Researcher: The target is a bacterial DUF1499 domain-containing protein: MPLPFLRGRPRNIGLLNGRLNACPSSPNCVSSDAVTARHAIDPLHLSIAPAAAWISAVTAVRTSVRTRIVTETPDYLHAECTSALFGFVDDLELHLRPDEHIIAVRSASRLGYADFGVNRSRVEKLRAMLREQGVAS

The starting design is a 71-residue minibinder: NDPPRPGETPAEQIRRELIGEYREGAARYLGEAIYLESQPDDGENAEEKRRKIDRFYRLARAAAETLPLLL

Where do they meet?

Modeller: All structures and binding outcomes here are computed predictions, not measurements. The binder's first helix lies across the target's hydrophobic L85, F86 and F88 and its loop from L111 to F116, with the target's acidic D90 nearby. The second helix reaches the target's N-terminus.

Researcher: Binder R55, in the second helix, rests against target M1 and F5. True or false: with R55D, predicted binding falls below that of the starting design.

Modeller: False; it is predicted to bind about as well, so R55 stays. The aspartate makes no lasting target contact, which suggests the arginine's contacts contribute little.

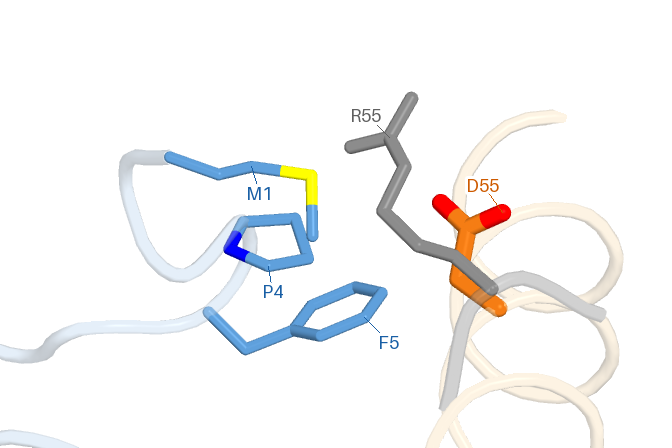
R55D near target M1, P4 and F5, with the old side chain gray, the new one orange and target residues blue. Each close-up shows one of several predicted models, with close polar atoms joined by dashes; the description keeps to bonds found in a majority of the models.

Researcher: Binder G31, in the first helix, grazes target Y113 and A114. Does G31F retain less predicted affinity than the starting design?

Modeller: Yes, it is predicted to retain less and is dropped. No reliable bound arrangement emerges, possibly because a phenyl ring cannot fit so close to the target loop.

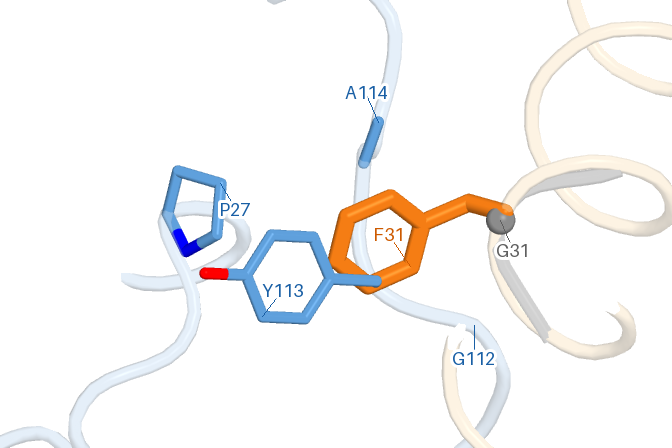
G31F laid onto the earlier design's pose, beside target G112, Y113 and A114.

Researcher: Binder D2, in the opening loop, forms a salt bridge with target K125. Binder E24, in the first helix, touches target V118 and sits near the like-charged D90. Is D2I+E24K a stronger binder in the predictions?

Modeller: No, it is predicted to be far weaker and is set aside. Its placement is uncertain. Losing the salt bridge may outweigh any relief of repulsion, or lysine may fit poorly; the mutations cannot be judged separately.

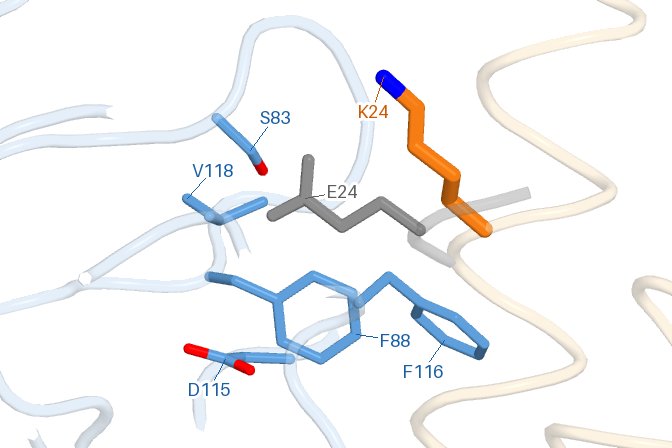
E24K with target F88, D115, F116 and V118.

Researcher: Binder A27, midway along the first helix, meets target F116. Does A27I weaken or strengthen the modelled association?

Modeller: It does neither appreciably, so alanine stays. Isoleucine meets the same ring, and its extra bulk apparently adds nothing useful.

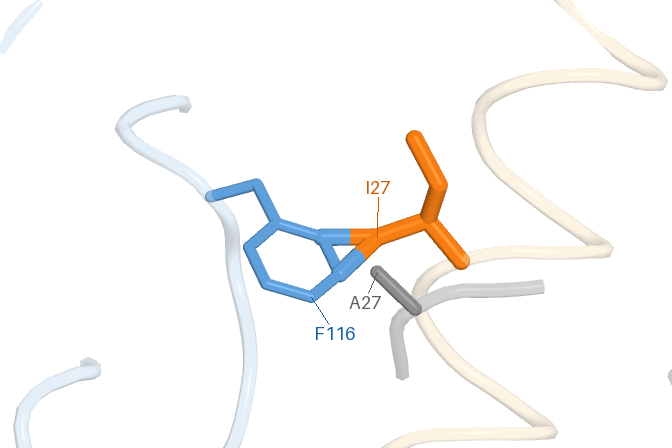
A27I beside target F116.

Researcher: One turn earlier, binder R23 also leans on target F116. Explain whether R23K gains or loses predicted affinity.

Modeller: Neither; predicted affinity is conserved, and arginine stays. Lysine still lies against F116, while binder R28 picks up contact with target D115. Lysine and arginine both have long hydrocarbon stems, which probably serve the ring similarly.

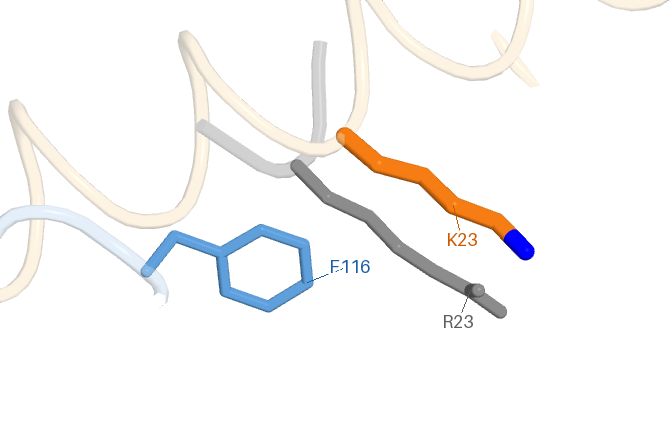
R23K beside target F116.

Researcher: Binder G31 skims target Y113 and A114, and binder R55 contacts target M1 and F5. How does G31S+R55M affect recognition of the target?

Modeller: Predicted recognition improves greatly, making this candidate the best design so far. S31 sits against target A114 and hydrogen-bonds to its backbone, while M55 only brushes target F5. Binder R28 gains a hydrogen bond to the backbone of target L111 and packs against target G112, where binder E32 loses its packing.

A small hydroxyl side chain plausibly suits a tight space lined with backbone, where phenylalanine does not. Still, neither mutation appears alone, so the credit belongs to the pair.

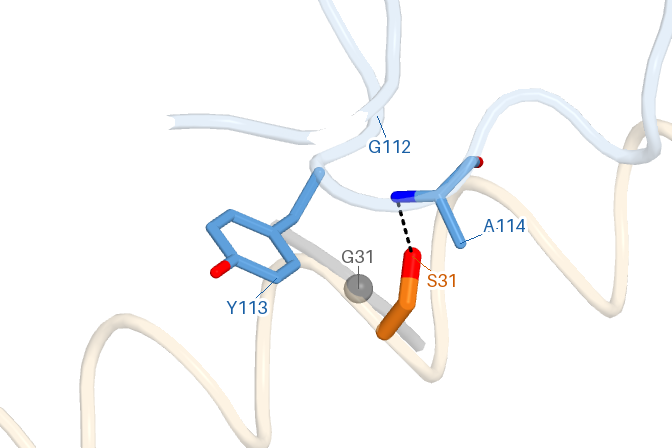
G31S with target G112, Y113 and A114.

Researcher: Binder R23 lies along target F116. True or false: with R23G, the binder is no longer predicted to bind as well as the best design so far.

Modeller: True, predicted binding is much poorer, so R23 remains. The complex has no dependable geometry. Glycine removes the stem that lysine preserves and can also loosen a helix; either could explain the loss.

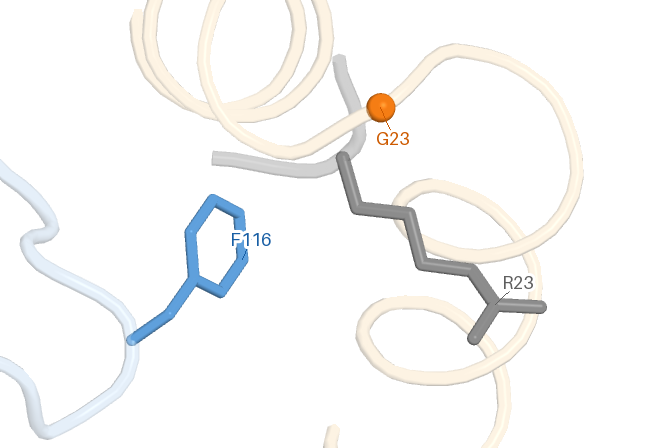
R23G beside target F116.

Researcher: Binder G25, in the first helix, hardly reaches target F86 and F88. Does G25A retain less predicted affinity than the best design so far?

Modeller: No, it is predicted to hold more, and G25A is carried forward. The new methyl group nestles against both rings. Binder E21 gains contact with target F86, while binder N1 and F56 lose their packing against target V65 and F5, respectively. Alanine probably fills a small hydrophobic gap and steadies the helix.

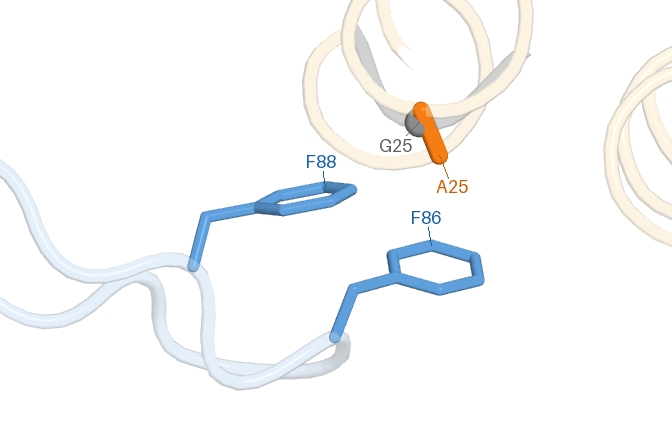
G25A with target F86 and F88.

Researcher: Binder A25 now contacts target F86 and F88. Further along that helix, binder E32 touches target L111 and hydrogen-bonds to the backbone of G112 and Y113. Is A25G+E32I expected to be a stronger binder?

Modeller: No, it is expected to be much weaker and is not kept. No convincing bound structure emerges. Restoring glycine presumably gives back the alanine's gain, and isoleucine's side chain cannot form glutamate's hydrogen bonds, so both may contribute.

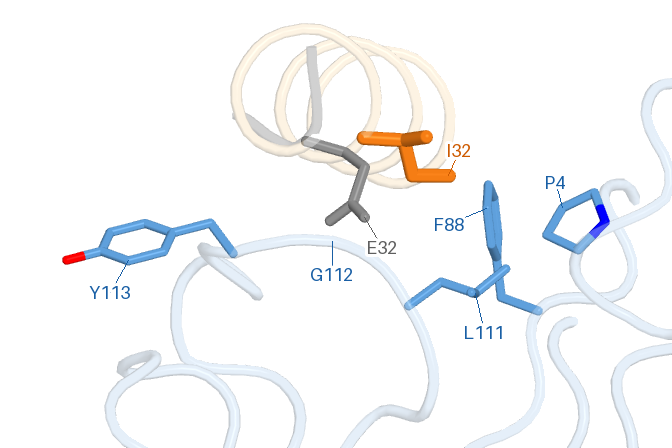
E32I with target L111, G112 and Y113.

Researcher: Binder N1, at the tip of the opening loop, lightly touches target V65. Does N1D weaken or strengthen the computed association?

Modeller: It does neither, so N1 stays. Aspartate packs against V65 and forms a salt bridge with target R66. A charge pair on a chain end may be too mobile and exposed to water to add much.

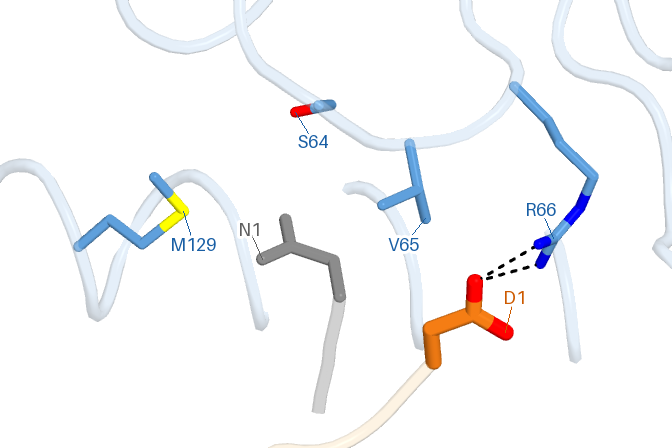
N1D with target S64, V65 and R66.

Researcher: Binder G20, in the first helix, has no persistent contact with the target. Explain whether G20F gains or loses predicted affinity.

Modeller: It gains predicted affinity and becomes the best design so far. Phenylalanine reaches target F116 and V118, probably burying hydrophobic surface that glycine leaves open. Replacing glycine may also favor the helix.

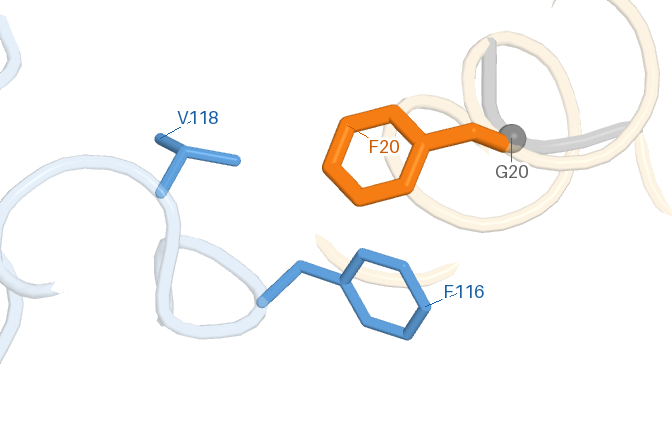
G20F with target F116 and V118.

Researcher: Binder Y35, late in the first helix, rests on target Y113. Help me understand the effect of Y35W on recognition.

Modeller: Predicted recognition looks essentially the same, and tyrosine stays. Tryptophan also rests on Y113, so either aromatic side chain seems adequate.

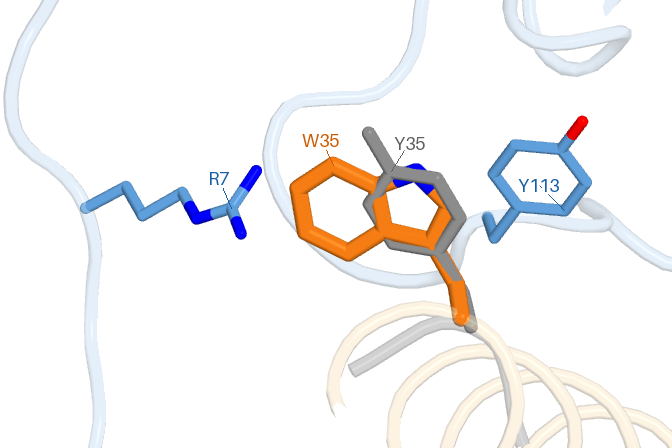
Y35W with target R7 and Y113.

Researcher: Binder E32 contacts target L111 and bonds to the backbone of target G112 and Y113. True or false: with E32T, modelled binding falls short of the best design so far.

Modeller: True, by a wide margin, so glutamate stays. Threonine touches G112 but makes none of those hydrogen bonds. Binder R28 also loses its hold on target L111 and G112, and gains contact with target D115. Threonine is probably too short to secure this loop.

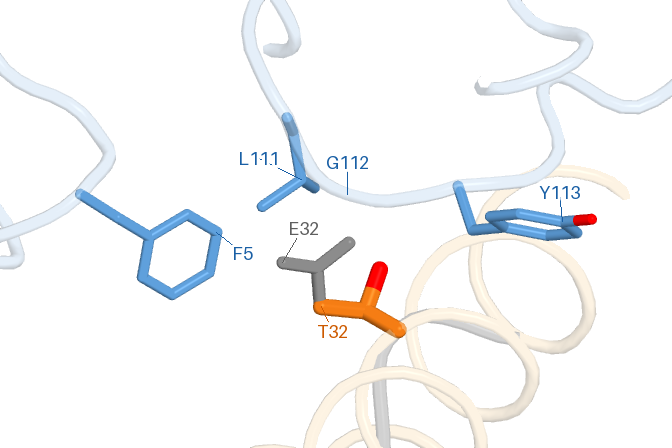
E32T with target L111, G112 and Y113.

Researcher: Binder E48, in the second helix, makes no stable target contact. Does E48D retain less predicted affinity?

Modeller: No, it is predicted to retain about the same and is not adopted. Aspartate does not engage the target either, as expected for a position outside the interface.

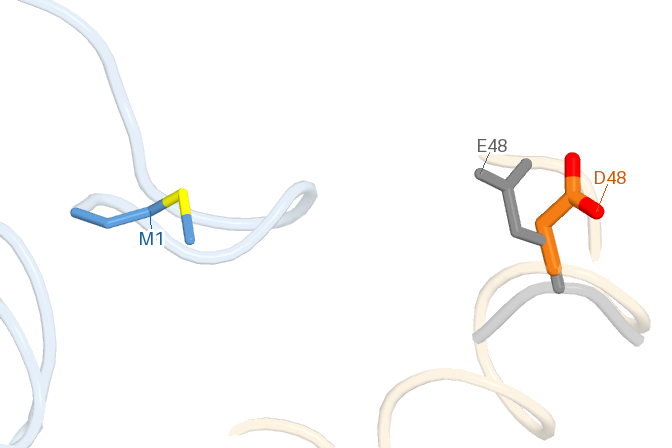
E48D with target M1.

Researcher: Binder R28, in the first helix, forms a salt bridge with target D90, hydrogen-bonds to target S109 and the L111 backbone, and lies against target F88 and G112. Binder E48 has no regular target partner. Is R28L+E48L a stronger binder in the predictions?

Modeller: No, it is predicted to be far weaker and is discarded. Its position on the target is unresolved. Leucine cannot reproduce arginine's polar bonds, making R28L the likelier cause, though an effect of E48L is not excluded.

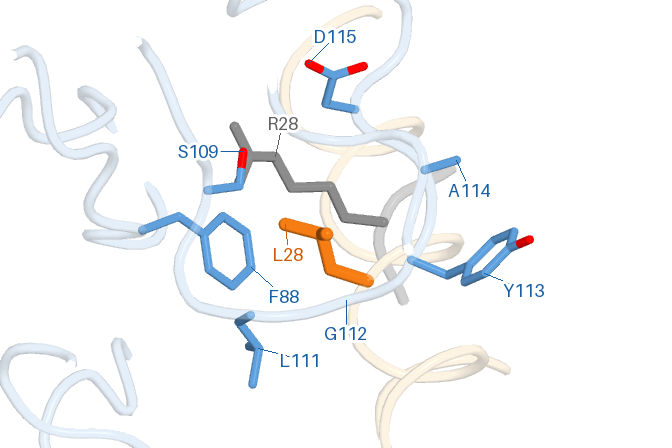
R28L with target F88, S109, L111 and G112.

Researcher: Binder R28 pairs with target D90, and both it and binder E32 bond to the target loop's backbone. Does R28K+E32K weaken or strengthen the modelled association?

Modeller: It weakens the modelled association sharply, so neither mutation is kept. There is no trustworthy structure to inspect. Lysine at 28 keeps the charge but lacks arginine's spread of hydrogen-bond donors, while lysine at 32 replaces an acceptor with a donor and reverses the charge. Either or both could be responsible.

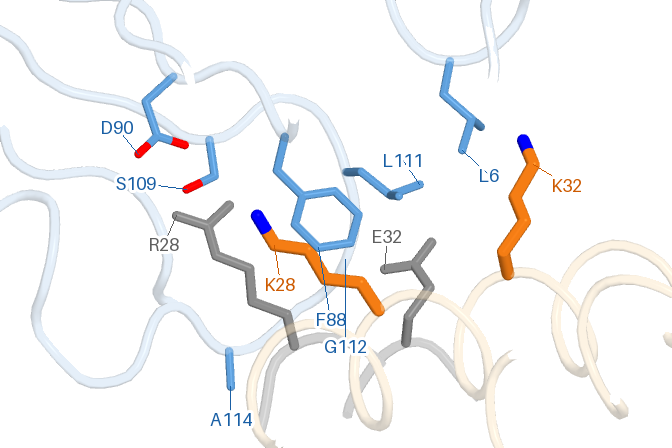
R28K+E32K with target F88, D90, S109, L111 and G112.

Researcher: Binder E32 sits against target L111, bonded to the backbone of target G112 and Y113. Explain whether E32N gains or loses predicted affinity.

Modeller: It loses a great deal of predicted affinity, so E32 remains. Asparagine touches L111 and G112 and keeps the G112 hydrogen bond, but misses Y113. As with threonine, binder R28 loses its L111 bond and G112 contact. Glutamate's reach and charge may help organize both the target loop and the neighboring arginine.

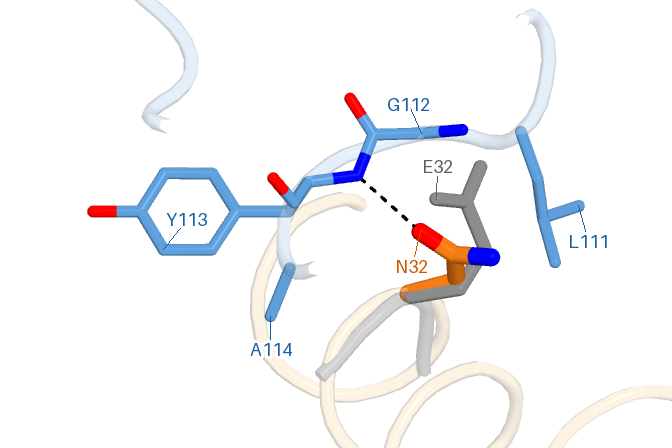
E32N with target L111, G112, Y113 and A114.

Researcher: Which design is best overall?

Modeller: The one carrying G20F+G25A+G31S+R55M, which has a confidently modelled interface and is predicted to bind far better than the start: NDPPRPGETPAEQIRRELIFEYREAAARYLSEAIYLESQPDDGENAEEKRRKIDMFYRLARAAAETLPLLL

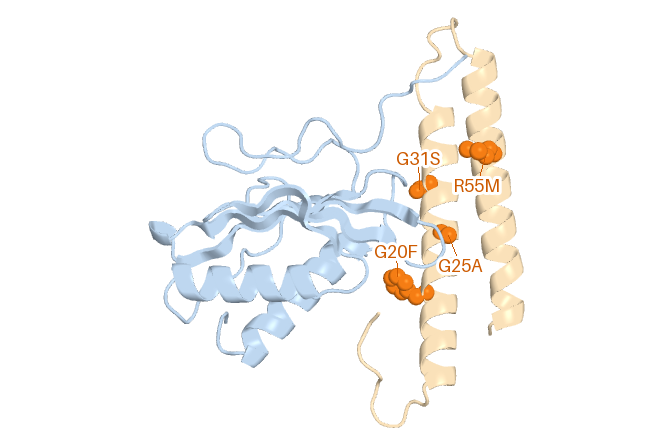
The whole final complex, with the target pale blue, the binder pale orange and side chains that differ from the start as orange spheres.

Researcher: What does this target want from a binder?

Modeller: The predictions favor a helix that combines hydrophobic packing with precise polar contacts. On the binder, that means a phenyl ring at 20 against target F116 and V118, a long stem such as arginine or lysine at 23 beside target F116, and alanine at 25 against target F86 and F88. Binder E21, Y22 and Y29 also cover the patch around target F86, though no candidate varies them.

For the polar contacts, they favor binder arginine at 28 facing target D90 and S109, and glutamate at 32 bonding to the backbone of target G112 and Y113. Serine at 31 bonds to the backbone of target Y113 and A114 in the final design. Support for R28 and S31 comes from paired mutations, so it is less direct than for E32.

The substitutions at binder positions 1, 27 and 35 make little predicted difference, as do E48D and R55D. The predictions argue against a bulky ring at 31, glycine at 20, 23 or 25, a shorter neutral side chain at 32, the D2I+E24K pair and, probably, replacing R28.